The target was a dithiol-disulfide isomerase from Haemophilus, possibly a single domain of the protein. Its binding site lay on helices that combine hydrophobic side chains, glycines and acidic residues.

Target sequence: MSKTEILFSNNWNVRVSDPGEEGNVNHFFETVYLTLEAKIENGKAAYEFVRKVEDDVKVQRQFTDLDELFEFLGQYLSPVALGNVGVKIGQLNLT

Starting nanobody (VHH): QVQLQESGGGLVQAGGSLRLSCAASGNIRSLNYIGWYRQAPGKEREFVAAILSDGTTGYADSVKGRFTISRDNAKNTVYLQMNSLKPEDTAVYYCASGGLRYWGQGTQVTVSS

The predicted pose of the binder on its target:
């Protein structure tokens, strides 16, 4: 039996500037998404990190080793977010 | 393989200070993240503070401005300076590393009113 647990999920808007008519600059917003999920199968977890801008996947990485995962996550998540992810991982029913 | 050992807990009056130590050894990649957690009786373990090998720190809202985490890479030791302690800070404090695969056995902090 497999299941997916969300360990971290956040999104925010970023203002984007584009050239407008006759030297004006147009502004609009794009949404950035960060997600970290655990897929648990037979008591073992695989972790998937995804960063998207709108529907465009910019980063997609998978991990099975927690040391590698946390080293990677340090580029994207604050120590507080890392701490909270760690609590959730500790609550997974793994063998 | 990582070994973590907490020390520095004790009994202190409200408003007082304590400094916890976490002596760590093992694979350097596993020691990139070291965090302090605490668990009070009847409550779930909660995040307190963390520090990365590059010196970046983070704190739970409940301890910001009162607690300071620091790291001595030469000694492989992480410290938690706890000032202005409150009775609600009473808990067993644990340090953890390696995506929380490795935990110390904990040190008791008791803050009396």
């Amino acid at each position: 039996m497999s299941k997916t647990e969300i360990l971290f999920s956040n999104n925010w808007n970023v203002r984007v500037s584009d050239p407008g008519e006759e030297g004006n600059v147009n502004h609009f917003f794009e949404t950035v998404y960060l997600t970290l999920e655990a897929k648990i199968e037979n008591g073992k977890a695989a972790y998937e990190f995804v960063r998207k801008v709108e529907d465009d996947v910019k980063v997609q990485r998978q991990f099975t080793d927690l040391d590698e995962l946390f080293e990677f996550l340090g580029q994207y998540l604050s120590p507080v977010a890392l701490g909270n992810v760690g609590v959730k991982i500790g609550q997974l029913n793994l063998t | 393989q990582v070994q973590l050992q907490e020390s520095g807990g004790g009994l202190v009056q409200a408003g007082g200070s304590l400094r916890l130590s976490c002596a760590a050894s093992g694979n350097i990649r596993s020691l990139n993240y070291i965090g302090w957690y605490r668990q009070a009786p009847g409550k779930e373990r909660e995040f307190v503070a963390a520090i990365l090998s590059d010196g970046t720190t983070g704190y739970a809202d409940s301890v910001k401005g009162r607690f300071t985490i620091s790291r001595d890479n030469a000694k492989n030791t992480v410290y938690l300076q706890m000032n202005s302690l409150k009775p609600e800070d009473t808990a067993v404090y644990y340090c953890a590393s390696g995506g929380l695969r490795y935990w110390g056995q904990g040190t008791q902090v008791t803050v009396s009113s």

Residues are numbered sequentially along each chain, not by an antibody scheme. All structures and binding effects were model predictions, and experiments might show otherwise.

At the start, the binder's CDR1 reached the target's Asp67, Glu68 and Glu71 through Arg29 and Ser30, and its Phe70 and Leu82 through Tyr33. CDR2 rested on target Pro79, and CDR3 on Leu66 and Gly86. The binder's framework residues Tyr37 and Phe47 covered target Val80, Gly83 and Val87.

Applied to the starting design, tyrosine 33 to phenylalanine with threonine 57 to proline was predicted to favor binding. The CDR1 ring kept its contacts with target Phe70 and Leu82 and added Gly83, while position 57 still only grazed target Pro79. Shedding a hydroxyl may have suited this nonpolar patch, though the two mutations were not separated. This mutant became the current lead.

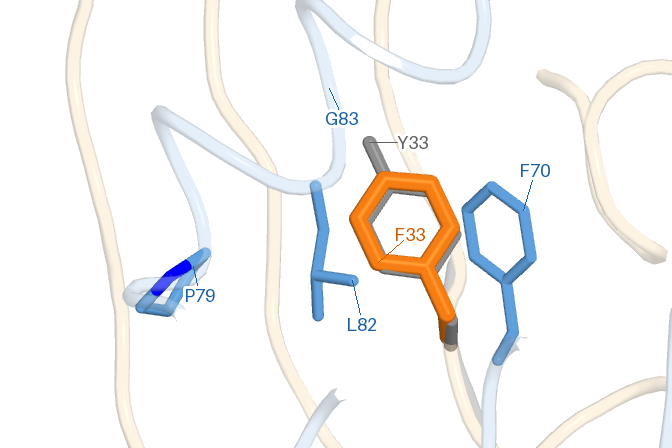
Tyrosine 33 to phenylalanine near target Phe70, Pro79, Leu82 and Gly83, with the old side chain gray, the new one orange and target residues blue. Throughout, dashed lines are the polar contacts of just the one model drawn; the description keeps to bonds found in a majority of the models.

Against the current lead, the glycine 58 to serine mutant lost heavily on predicted affinity. This CDR2 glycine had lain just within reach of target Pro79 and Val80, and the mutant could not be placed reliably. Even a small side chain may have crowded the interface or disturbed the backbone.

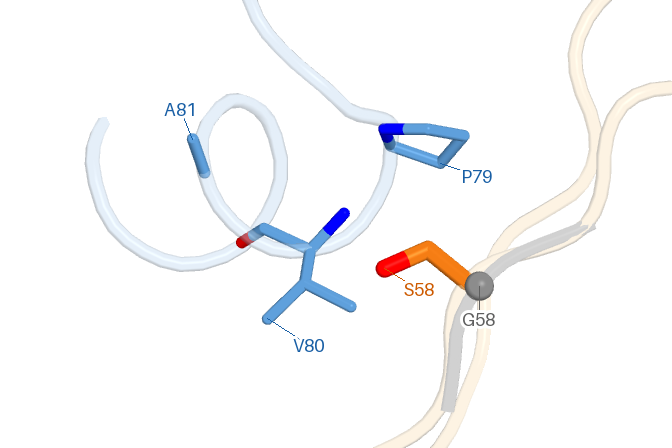
Glycine 58 to serine, overlaid on the earlier pose, near target Pro79, Val80 and Ala81.

For alanine 50 to isoleucine, the model gave impaired binding. The larger CDR2 side chain pressed against target Pro79, which alanine had only brushed. However, the binder lost its Arg29 salt bridge to Glu68, its Ser30 hydrogen bond to Asp67 and its Phe33 contact with Gly83, suggesting that the bulk had shifted it.

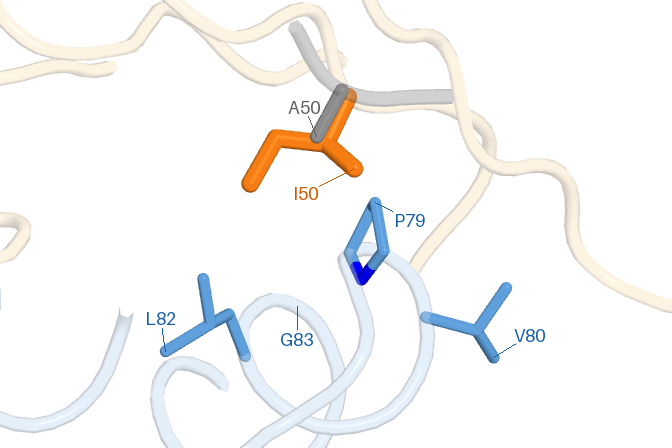
Alanine 50 to isoleucine near target Pro79, Val80, Leu82 and Gly83.

Together, phenylalanine 33 to aspartate, tyrosine 59 to phenylalanine and glycine 98 to threonine strongly disfavored binding in the model. No dependable complex emerged. Placing a charge where a ring had met target Phe70 and Leu82 was a plausible cause, although the other two mutations, at sites of slight contact, could have contributed.

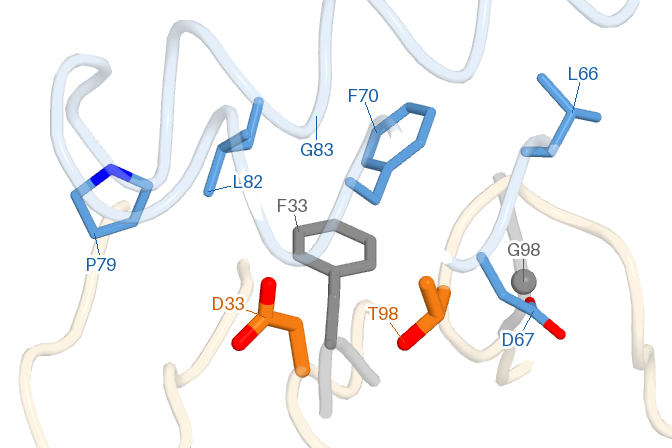
Phenylalanine 33 to aspartate and glycine 98 to threonine near target Leu66, Asp67, Phe70 and Leu82.

The mutant combining glycine 58 to tyrosine and glycine 99 to aspartate fell far behind the current lead on predicted affinity. Its placement was uncertain. Position 58 had already rejected serine, and the CDR3 aspartate brought a charge near target Leu66, Phe70 and Ile89, so either could have been responsible.

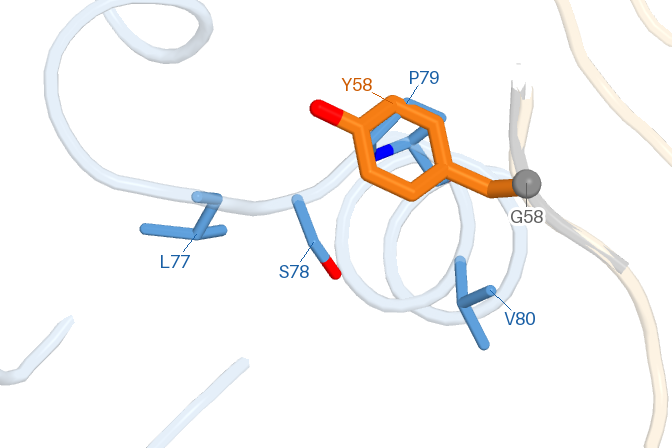
Glycine 58 to tyrosine, overlaid on the earlier pose, near target Leu77, Ser78, Pro79 and Val80.

Modelling glycine 98 to histidine gave greatly improved binding. The CDR3 glycine had only skimmed target Leu66 and Asp67, whereas the histidine ring lay against Leu66 and Phe70, probably filling unused space. Binder Asn32 also gained contact with target Glu71. The binder lost both Arg29 salt bridges and the Ser30 hydrogen bond, so these appeared dispensable. This mutant became the current lead.

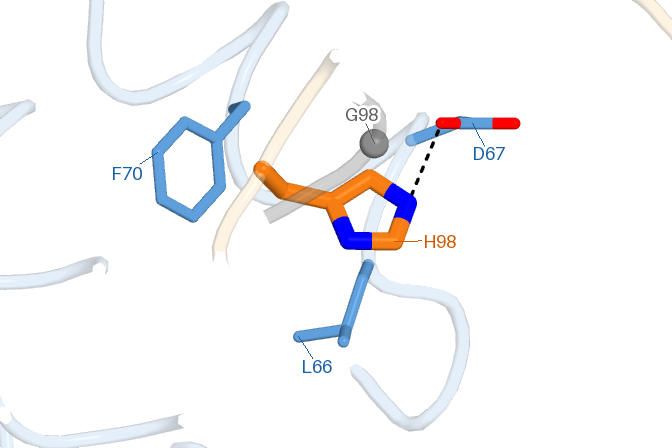
Glycine 98 to histidine near target Leu66, Asp67 and Phe70.

Applied to the current lead, leucine 52 to phenylalanine, proline 57 to serine and arginine 101 to leucine were predicted to disfavor binding. Binder Phe52 extended beyond target Pro79 to Gly74 and Leu82, and position 57 stayed marginal. Position 101 traded packing and a hydrogen bond at target Leu94 for contact with Leu66. Binder Arg29 and Ser30 regained polar contacts, while Asn32 left target Glu71. These mixed changes did not clearly explain the decline.

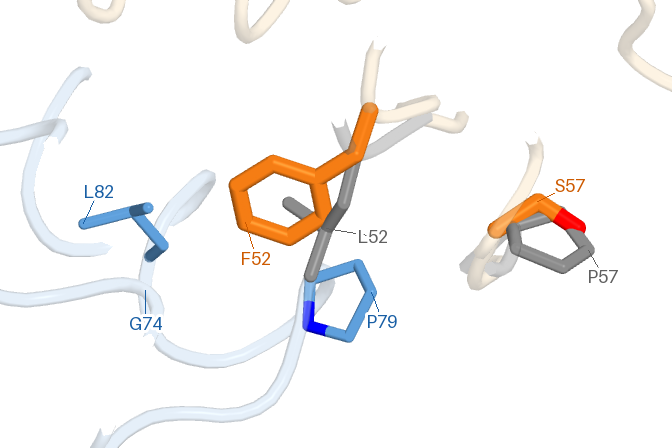
Leucine 52 to phenylalanine and proline 57 to serine near target Gly74, Pro79 and Leu82.

The mutant carrying leucine 52 to aspartate, glycine 58 to aspartate and glycine 99 to tryptophan lost badly on computed affinity. The model could not settle on a complex. Two charges had arrived beside the target's nonpolar Pro79, and a large ring had replaced a glycine near its Phe70, Gly86, Ile89 and Gly90. Any of these might have disrupted the fit.

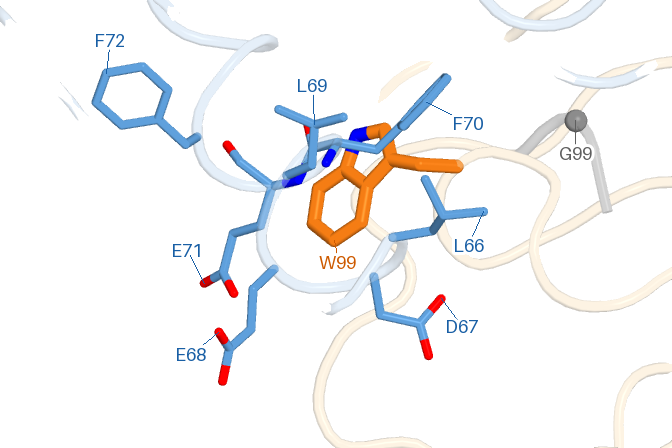
Glycine 99 to tryptophan, overlaid on the earlier pose, near target residues Leu66 through Phe72.

For leucine 52 to glycine, proline 57 to alanine and histidine 98 to lysine, the prediction was severely impaired binding. No trustworthy arrangement was found. The mutant had given up both the leucine against target Pro79 and the ring against Leu66 and Phe70, which likely removed too much packing.

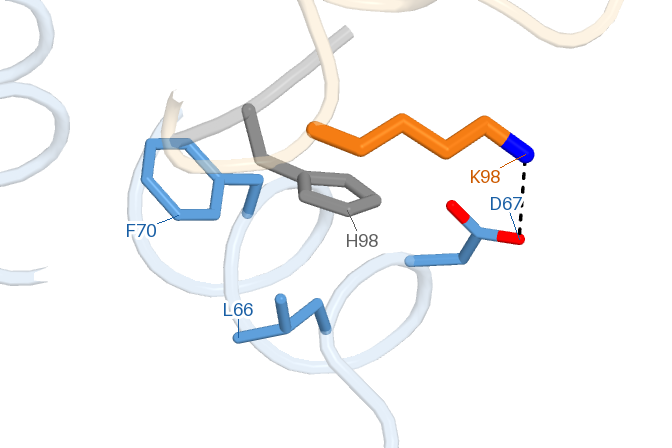
Histidine 98 to lysine near target Leu66, Asp67 and Phe70.

Applied together, asparagine 32 to tyrosine, leucine 100 to glycine and arginine 101 to glycine favored binding in the model. Where asparagine had met only target Glu71, tyrosine also covered Phe70 and Gly74. Position 100, previously without lasting contact, now brushed target Leu66 and Ile89. Binder residue 101 let go of target Leu94, and binder Thr56 of Pro79. The new ring was a plausible contributor, but so was the trimmed CDR3. This mutant became the current lead.

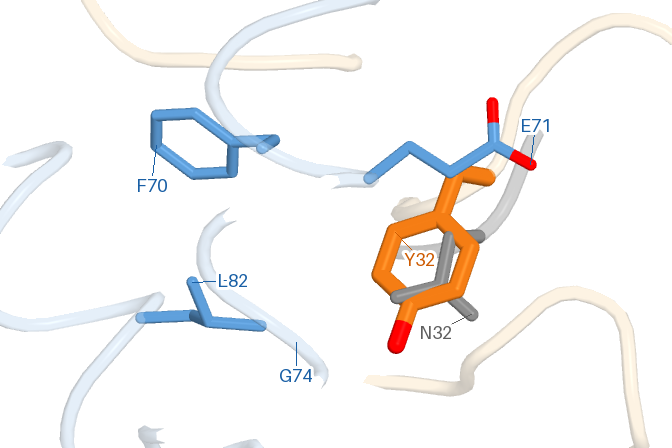
Asparagine 32 to tyrosine near target Phe70, Glu71, Gly74 and Leu82.

Against the current lead, the tyrosine 59 to serine mutant roughly tied on predicted affinity. Both side chains made only glancing contact with target Val80, so this ring probably contributed little. The lead kept its tyrosine.

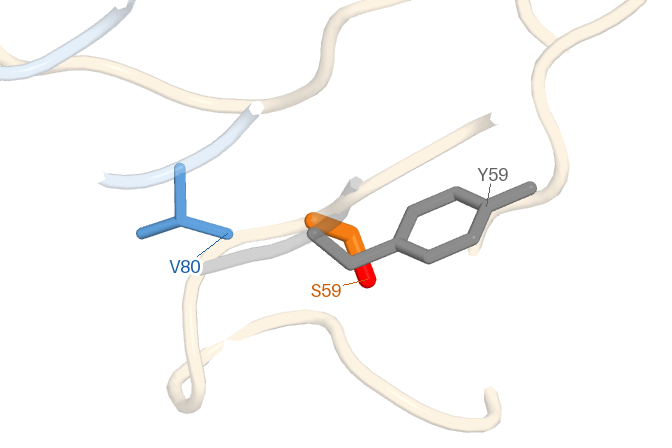
Tyrosine 59 to serine near target Val80.

With alanine 50 to leucine, the model showed greatly impaired binding. Leucine reached target Pro79 and Leu82, but binder Phe33 lost Leu82 and Gly83, and binder Leu52 lost Pro79. As with isoleucine, added bulk seemed to displace useful neighbors.

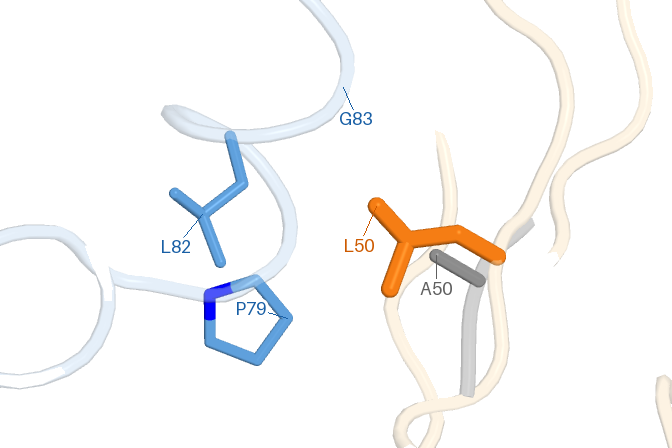
Alanine 50 to leucine near target Pro79, Leu82 and Gly83.

Combining phenylalanine 33 to tyrosine, alanine 50 to tyrosine and leucine 52 to proline was predicted to disfavor binding strongly. The binder had no reliable placement. Tyr33 had been compatible with the starting complex, so crowding at position 50 or losing the leucine against target Pro79 seemed likelier causes.

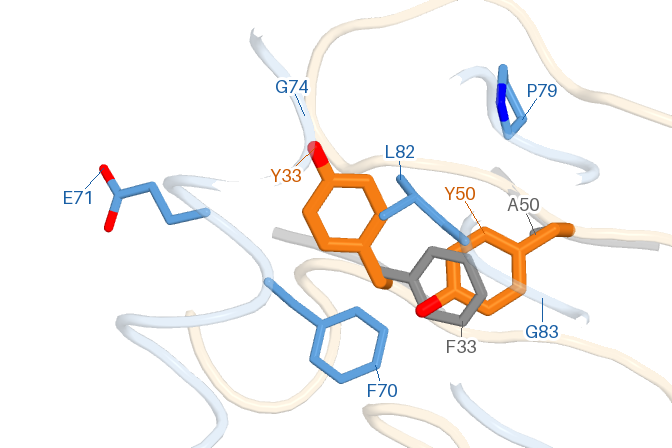
Phenylalanine 33 to tyrosine and alanine 50 to tyrosine near target Phe70, Pro79, Leu82 and Gly83.

The mutant with tyrosine 32 to tryptophan and proline 57 to arginine lost to the current lead on predicted affinity. Tryptophan retained target Phe70, Glu71 and Gly74 and added Leu82, while arginine, like proline, hardly met target Pro79. The contacts left this result unexplained.

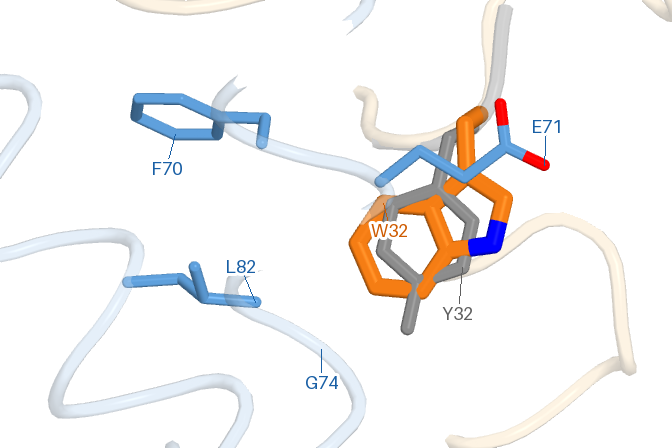
Tyrosine 32 to tryptophan near target Phe70, Glu71, Gly74 and Leu82.

Modelling phenylalanine 33 to isoleucine with proline 57 to isoleucine gave sharply impaired binding. Binder Ile33 held target Phe70 and Leu82 but missed Gly83, and position 57 remained peripheral. A backbone hydrogen bond that the lead made from its Gly99 to target Gly90 also disappeared. New contacts from binder Leu52, Thr56 and His98 did not compensate. A branched side chain may have fitted worse than a flat ring, though removing the proline could also have mattered.

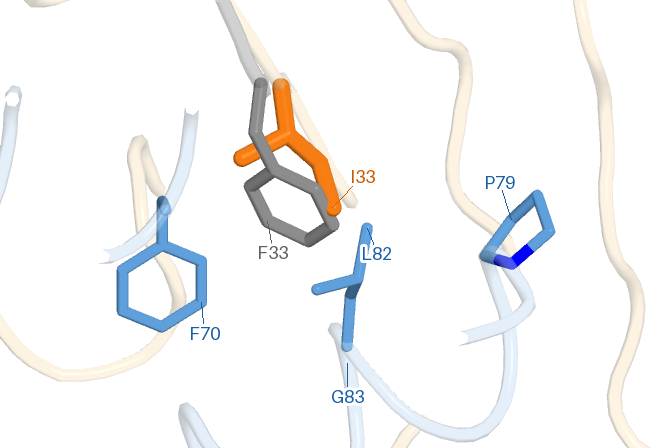
Phenylalanine 33 to isoleucine near target Phe70, Pro79, Leu82 and Gly83.

Applied to the current lead, tyrosine 32 to phenylalanine, glycine 99 to asparagine and glycine 100 to threonine disfavored predicted binding. The ring at 32 kept the same target partners, but neither new CDR3 residue held a lasting contact, and the backbone hydrogen bond to target Gly90 was lost. The glycines had probably let the loop approach the helix closely.

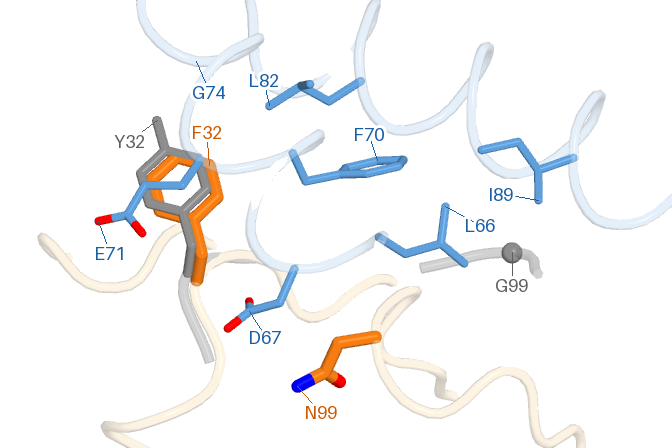
Tyrosine 32 to phenylalanine and glycine 99 to asparagine near target Leu66, Phe70, Glu71, Gly74 and Ile89.

The best design overall carried six mutations, giving Tyr32, Phe33, Pro57, His98, Gly100 and Gly101. It was predicted to bind far better than the start, with a confidently modelled interface.

Final sequence: QVQLQESGGGLVQAGGSLRLSCAASGNIRSLYFIGWYRQAPGKEREFVAAILSDGTPGYADSVKGRFTISRDNAKNTVYLQMNSLKPEDTAVYYCASHGGGYWGQGTQVTVSS

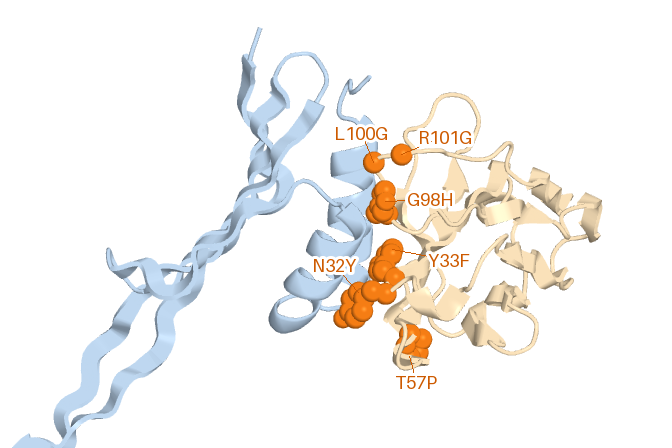
The final complex, with the target pale blue, the binder pale orange and side chains that differ from the start as orange spheres.

The predictions favored a binder that surrounded target Phe70 with rings: Tyr32 extending to Glu71 and Gly74, Phe33 to Leu82 and Gly83, and His98 to Leu66. Of these, only the histidine's benefit was shown in isolation. Binder Leu52 supplied nonpolar packing against target Pro79. Two aromatic framework residues, never varied, completed the surface: Phe47 over target Val80 and Gly83, and Tyr37 over Gly86 and Val87 with a hydrogen bond to the Gly83 backbone.

The predictions also favored keeping binder Ala50 and Gly58 small and, less certainly, retaining Pro57 and the Gly99 that bonded to target Gly90. Binder position 59 tolerated serine, and salt bridges to the target's acidic residues appeared unnecessary. The changes to avoid were added bulk at binder positions 50 and 58 and, judging from combined mutants, charged side chains facing the hydrophobic patches.